The target is the outer membrane protein assembly factor BamE from Ignavibacteria.

Target sequence: MKVFFIAVLFLSVSLSAQNKITKQEYDSQYDSLLKAKETLLSQKEELKKEINLLEDKKEELEQKLQDCLPSFFIKKYGREIGNRIAAGRVWTGMTEEMLLDSYGKPDKVNRNKEKWGTFAQYYYGKIIFFFRDGKLIEWEEKK

Starting nanobody, numbered sequentially along the chain: DVQLQASGGGSVQAGGSLRLSCVASQNLYRNYILGWYRQVPGSQRERVALIWKRMIALAGSVEGRFTISRDNAKNSIYLQMNNLKPEDSAVYYCRATRNEEYWGQGTQVTVSS

Here is the predicted structure of the unmutated complex.
């Protein structure tokens, strides 16, 4: 009984509020919401542009930093492998350390230890690197 | 919406070289995955080269012969193809993707023995 009366009163108040809205008020509220939507969509597009420009600049600076260290990688890994790392190359058999030296910290790493080997997956954005026993065996683009 | 225009294909003798160009209608940020693919009639497209940020991956069959590069100031990516072989004959497509995928119209490469 009390719960039913509360529900009926709540419903009556809601219906009264709807009946008080004139066509002019509805049209005004609708127009205001459309303008707000257009503004938010415009702000969203501007933020997307800013994010893209900042990401591009970050990647450019990271590339320039890596271009300054080719002799370091040559000393660490020798001329052939060092040059591959300095150039950003990916190849079957590269080590996990070589991947980290080339691309830095991954977004995520999964590891599985099985009887037939130790496996790792390194996530860099949409690219996944697949390792077996510390050696790269393949990579793929998600989706 | 990004539009890609591929060019630079043609006919060449085995051992020759070609340079493919792909020009985008707008800025190709470094976080785009850019690449070249090729297709022989009756087969699926195969990846030839990929560049993403500083990462460069080449198909094993073109390793040491092909080079991929980008020029962000010109909104362009390139495929330098050296020591061409008859099996490299195909239609070559450039590709760019970040959230959506964009393809060039293709350019024919024909290598005669």
């Amino acid at each position: 009984m009390k719960v039913f009366f509360i529900a009926v009163l709540f419903l009556s108040v809601s219906l009264s509020a709807q009946n008080k809205i004139t066509k002019q008020e509805y049209d005004s509220q609708y127009d205001s919401l459309l303008k707000a939507k257009e503004t938010l969509l415009s702000q969203k597009e501007e933020l997307k542009k800013e994010i893209n420009l900042l990401e591009d600049k970050k990647e450019e600076l990271e590339q320039k930093l890596q271009d300054c260290l080719p002799s370091f990688f040559i000393k660490k890994y020798g001329r052939e492998i060092g040059n591959r790392i300095a150039a950003g190359r990916v190849w079957t058999g590269m080590t996990e350390e070589m991947l980290l030296d080339s691309y830095g910290k991954p977004d995520k790493v999964n590891r599985n230890k099985e009887k037939w080997g130790t496996f790792a997956q390194y996530y860099y954005g949409k690219i996944i690197f697949f390792f077996r026993d510390g050696k790269l065996i393949e990579w793929e683009e998600k989706k | 919406d990004v539009q890609l225009q591929a060019s630079g294909g043609g006919s060449v003798q085995a051992g020759g070289s070609l340079r493919l160009s792909c020009v985008a209608s707008q800025n190709l940020y470094r976080n785009y995955i850019l690449g070249w693919y090729r297709q022989v009639p009756g087969s699926q497209r195969e990846r030839v080269a990929l560049i993403w940020k500083r990462m460069i991956a080449l198909a094993g069959s073109v390793e040491g012969r092909f080079t991929i590069s980008r020029d962000n100031a010109k909104n362009s990516i390139y495929l330098q193809m050296n020591n061409l072989k008859p099996e490299d004959s195909a239609v070559y497509y450039c590709r760019a993707t970040r959230n959506e995928e964009y393809w060039g119209q293709g350019t024919q490469v024909t290598v005669s023995s």

All structures and binding effects described here are computed predictions, not measurements.

Assuming the binder acquires A57L in CDR2 and R98Q in CDR3, the complex is predicted to be more stable. A57 touches only the target's W139, whereas leucine also reaches V90, I127 and F129. Q98 keeps the arginine's hydrogen bonds to target N52 and K126. Fuller packing of the hydrophobic patch is the likely gain, though the mutations are not tested separately. This mutant becomes the current lead.

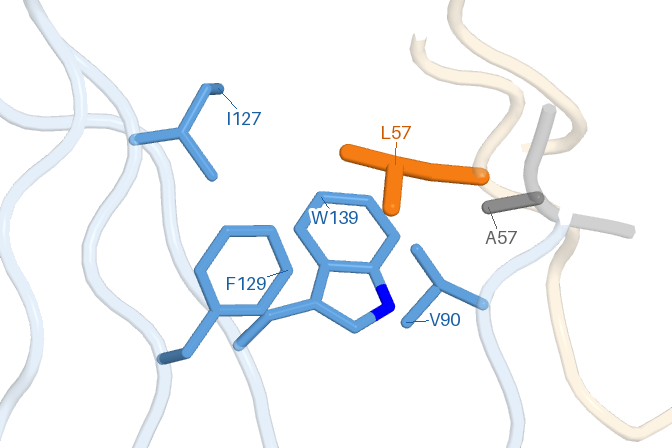
A57L beside target V90, I127, F129 and W139, with the old side chain gray, the new one orange and target residues blue. Dashes in these pictures mark polar contacts in a single prediction; the text counts only contacts that most of the models share.

Combining K53R and M55K in CDR2 yields a binder expected to grip the target far less firmly than the current lead. K53 forms a salt bridge with target E59, and M55 lies against target Y103, Y124 and F129. The mutant has no reliable modelled pose, so its contacts are unknown. Burying a lysine's charge among aromatic rings is a plausible cause. Both mutations are dropped.

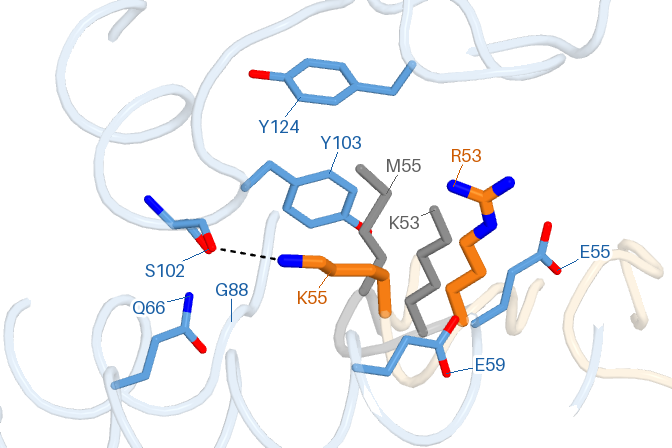
M55K and K53R with target E59, Y103, Y124 and nearby residues.

R30Q in CDR1 with I56D in CDR2 makes for a much worse predicted binder. R30 loses its salt bridge to target D56 and its packing along that helix, leaving glutamine with a hydrogen bond to target E62. The binder's D56 keeps the backbone bonds to target G88 and V90 but gives up isoleucine's packing against R89. Either loss could matter, and the lead stands.

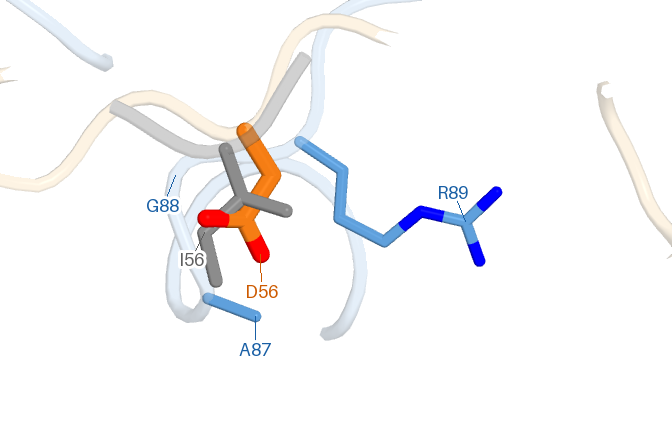
I56D beside target A87, G88 and R89.

With L50A and R54H in CDR2, the modelled complex seems more loosely bound. Binder position 50 only grazes the target before and after. R54 hydrogen-bonds to the backbone of target I85, A86 and S102, while histidine keeps only the S102 bond and rests against Q66 and Y103. The shorter side chain probably cannot span arginine's network. Neither mutation is kept.

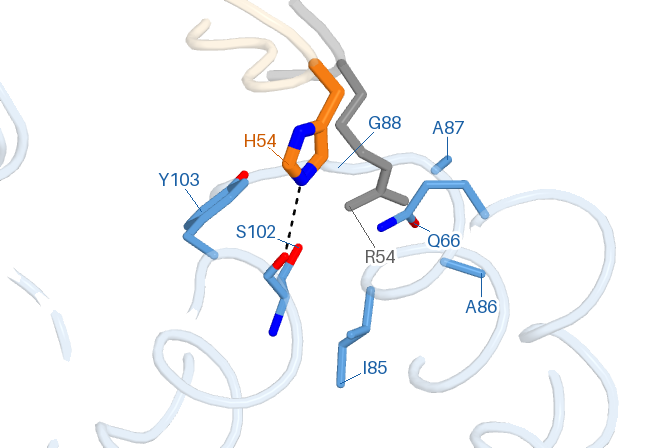
R54H among target Q66, I85, A86, S102, Y103 and their neighbors.

If the binder takes Y29G in CDR1 and I56L in CDR2, the complex is expected to be more stable. Glycine gives up tyrosine's packing against target N52 and L53. L56 still lies against target R89 and keeps the backbone bond to G88, though not to V90. Elsewhere, binder R47 and L58 gain hydrogen bonds to target W139, and binder E63 meets W91. A small shift in how the binder sits may therefore explain the gain. This mutant is the new lead.

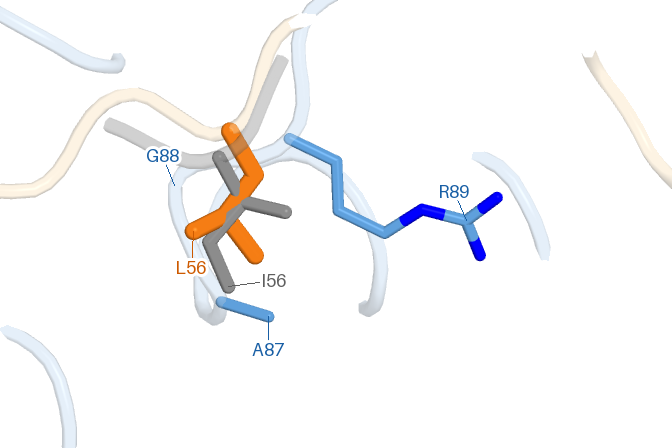
I56L beside target A87, G88 and R89.

L56W with L58M in CDR2 yields a binder predicted to hold the target less firmly than the current lead. Tryptophan keeps the backbone bond to target G88 but packs against that residue instead of R89. M58 retains its backbone bond to target W139, while binder R54 loses its bond to target I85. The bulky ring may disturb the loop's fit. The lead is unchanged.

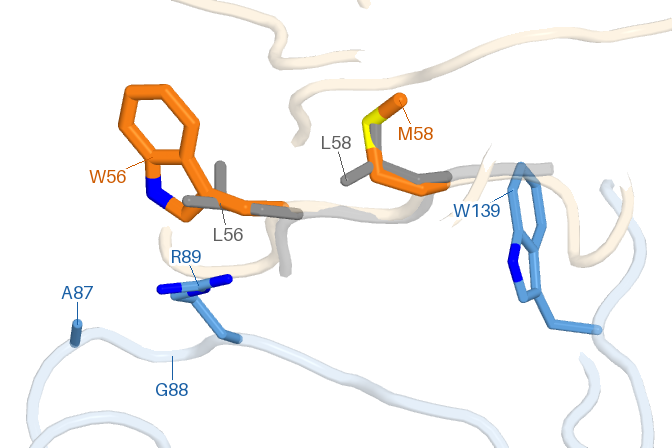
L56W and L58M with target A87, G88, R89 and W139.

Against the target, G29P in CDR1 and R54Q in CDR2 make for a far worse binder in the predictions. Binder position 29 has no steady contact either way. Q54 merely brushes target Q66, A87, G88 and Y103, without arginine's bonds to I85, A86 and S102. As with histidine, this suggests the site needs arginine's reach and multiple hydrogen-bond donors. The pair is discarded.

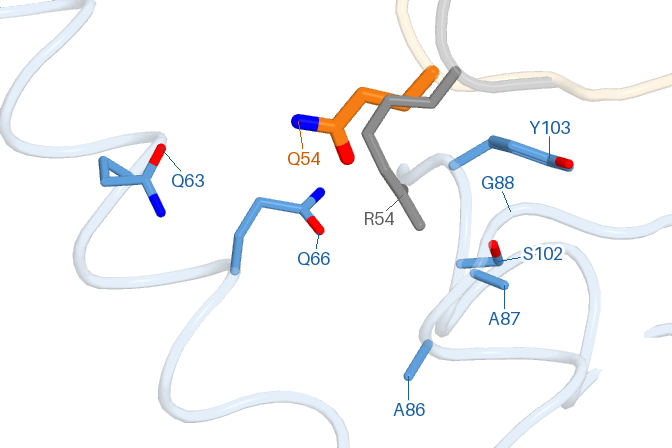
R54Q among target Q66, A86, A87, G88, S102, Y103 and Q63.

With L56F in CDR2 and R95H in CDR3, the computed complex seems much more loosely bound. F56 keeps contact with target G88 and R89, but binder R54 loses its bonds to target I85 and A86, echoing the tryptophan mutant. H95 loses the salt bridge to target E141, and a new one from binder R47 apparently does not compensate. Both changes may contribute, and neither is kept.

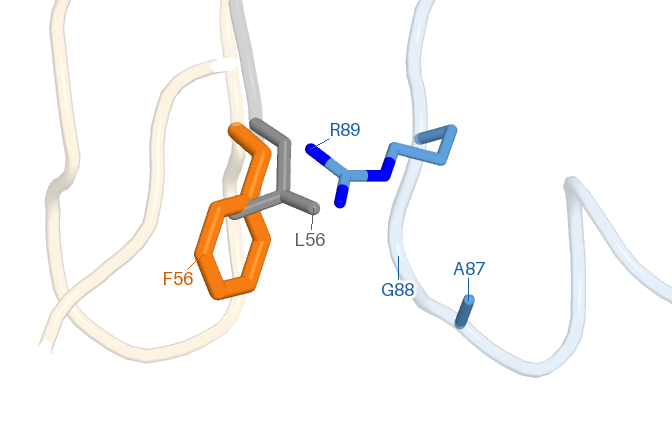
L56F beside target A87, G88 and R89.

Given K53G and L56Q in CDR2, the complex is predicted to be less stable. K53 has no steady contact in the current lead, so glycine removes none, although it may loosen the loop. Q56 keeps the backbone bond to target G88 and adds a bond to A87, but no longer packs against R89. The polar contact seems a poor trade for leucine's packing. The lead stays.

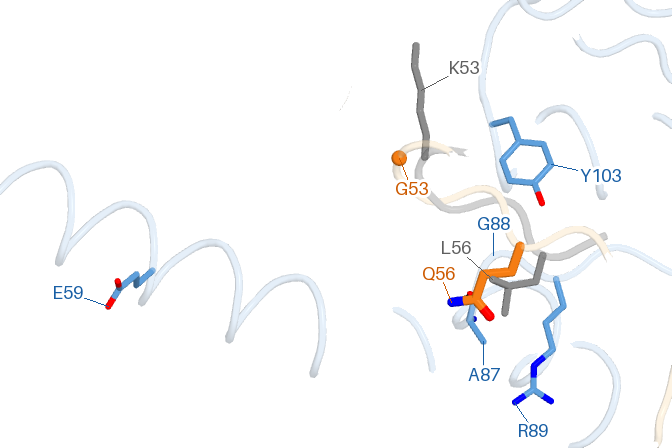
L56Q and K53G with target E59, A87, G88, R89 and Y103.

L58F in CDR2 plus R95Y in CDR3 yields a binder modelled to grip less firmly than the current lead. F58 preserves the backbone bond to target W139. Y95 touches and hydrogen-bonds to target E141, but cannot pair charges with it as arginine does. That probably costs more than a new salt bridge between binder E101 and target K143 returns. Both mutations are dropped.

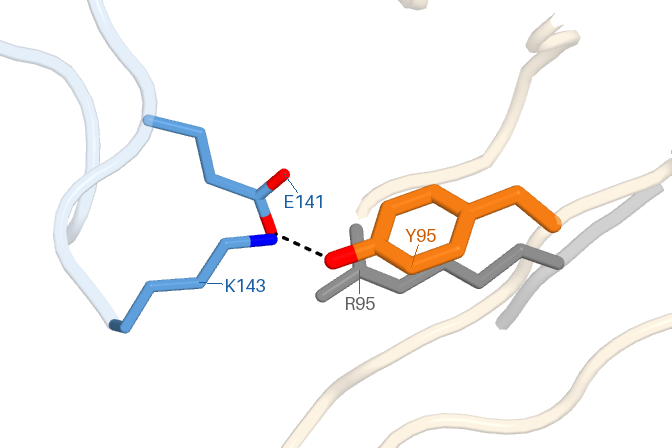
R95Y with target E141 and K143.

I33V in CDR1 and W52Y in CDR2 make for a better predicted binder. Valine keeps isoleucine's packing against target K126 and E141. Tyrosine, like tryptophan, lies against target G125 and I127, but trades contact with Y124 for K126 and hydrogen-bonds to its backbone. Binder M55 also gains contact with target I127. The added bond and closer packing plausibly explain the gain, and the pair is carried into the new lead.

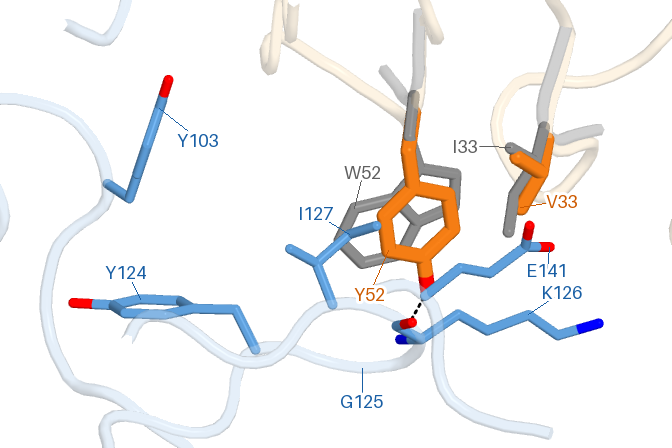
W52Y and I33V with target Y103, Y124, G125, K126, I127 and E141.

With R30K in CDR1 and L57I in CDR2, the modelled complex seems far more loosely bound. R30 has a salt bridge to target E62 in the current lead, and lysine fails to hold it. I57 still touches target V90, F129 and W139 but loses I127, perhaps because it branches closer to the backbone. Binder R54 also loses a bond to target S102. Neither mutation is kept, conservative though both are.

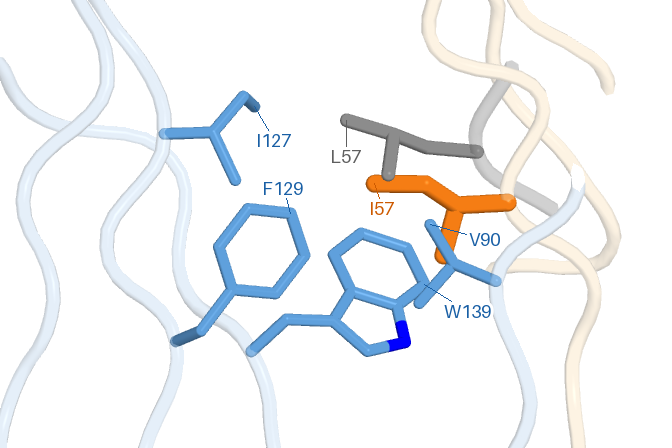
L57I beside target V90, I127, F129 and W139.

Assuming the binder acquires G29P in CDR1 and L58F in CDR2, the complex is expected to be about as stable as before. P29 only grazes target D56, and F58 swaps the backbone bond to target W139 for light contact with R89 and W139. This tolerance suggests that R54Q and R95Y drove the earlier losses in mutants sharing these mutations. The lead stands.

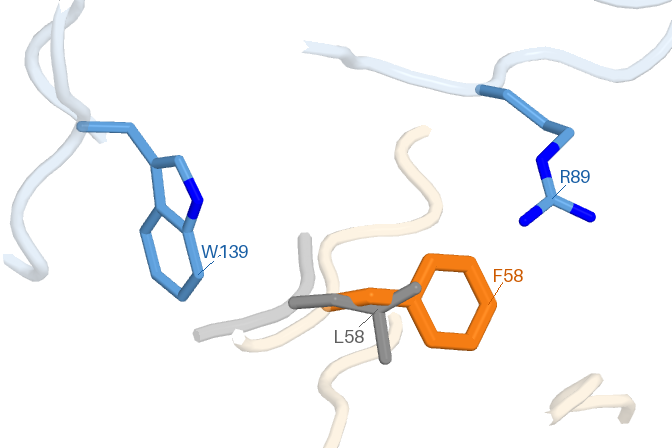
L58F with target R89 and W139.

Y52M with L57A in CDR2 yields a binder predicted to grip far less firmly than the current lead. No dependable pose emerges. Methionine lacks the ring and hydroxyl that tyrosine presents to target G125, K126 and I127, and alanine is too short to fill leucine's place in the hydrophobic patch. The starting design docks with A57, so Y52M or the combination probably explains the lost pose. The pair is discarded.

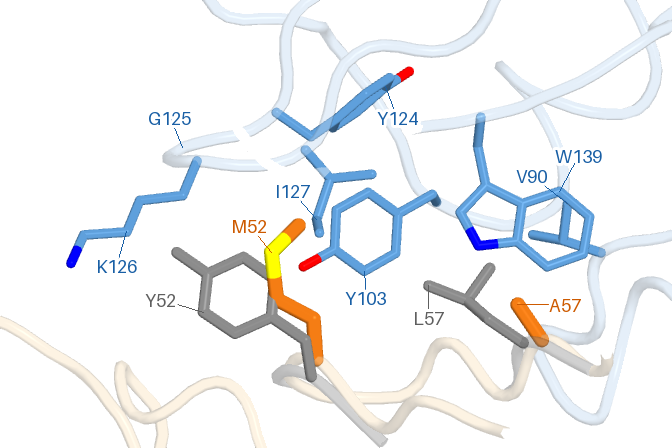
Y52M and L57A with target V90, G125, K126, I127, W139 and nearby residues.

G29F in CDR1 and L56I in CDR2 make for a worse binder in the predictions. F29, like glycine, finds no steady contact. I56 regains the backbone bond to target V90 and still lies against R89, but packing against G88 is lost, as is a bond from binder R54 to target S102. This fits a preference for leucine, though the contacts do not settle the cause. The lead is unchanged.

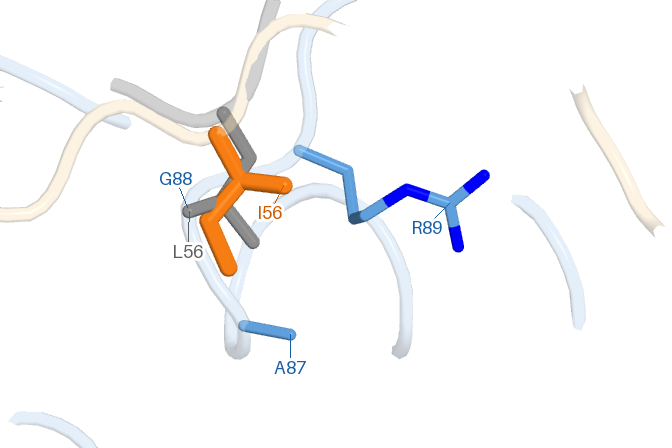
L56I beside target A87, G88 and R89.

The best design overall carries Y29G, I33V, W52Y, I56L, A57L and R98Q. It is predicted to bind far better than the starting nanobody, with a confidently modelled interface.

Its sequence: DVQLQASGGGSVQAGGSLRLSCVASQNLGRNYVLGWYRQVPGSQRERVALIYKRMLLLAGSVEGRFTISRDNAKNSIYLQMNNLKPEDSAVYYCRATQNEEYWGQGTQVTVSS

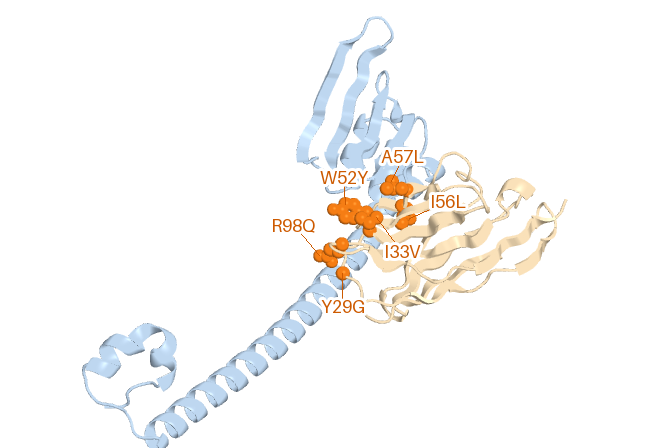
The final complex, with the target pale blue, the binder pale orange and side chains that differ from the start as orange spheres.

The predictions favor a binder that carries the interface mainly on CDR2. Leucine at 57 and methionine at 55 cover the target's hydrophobic surface of V90, Y103, Y124, I127, F129 and W139. Tyrosine at 52 lies along target G125 to I127 and bonds to the K126 backbone. Leucine at 56 rests against target G88 and R89. Three binder arginines supply polar anchors: R54 to the backbone of target I85, A86 and S102, R95 to E141, and R30 to E62. Binder positions 29 and 58 appear more forgiving.

Since every mutant combines two changes, single-position preferences remain inferences. The predictions argue against replacing those arginines, putting a charge at 55, removing the ring at 52, shrinking or reshaping L57, and placing polar, aromatic or beta-branched side chains at 56.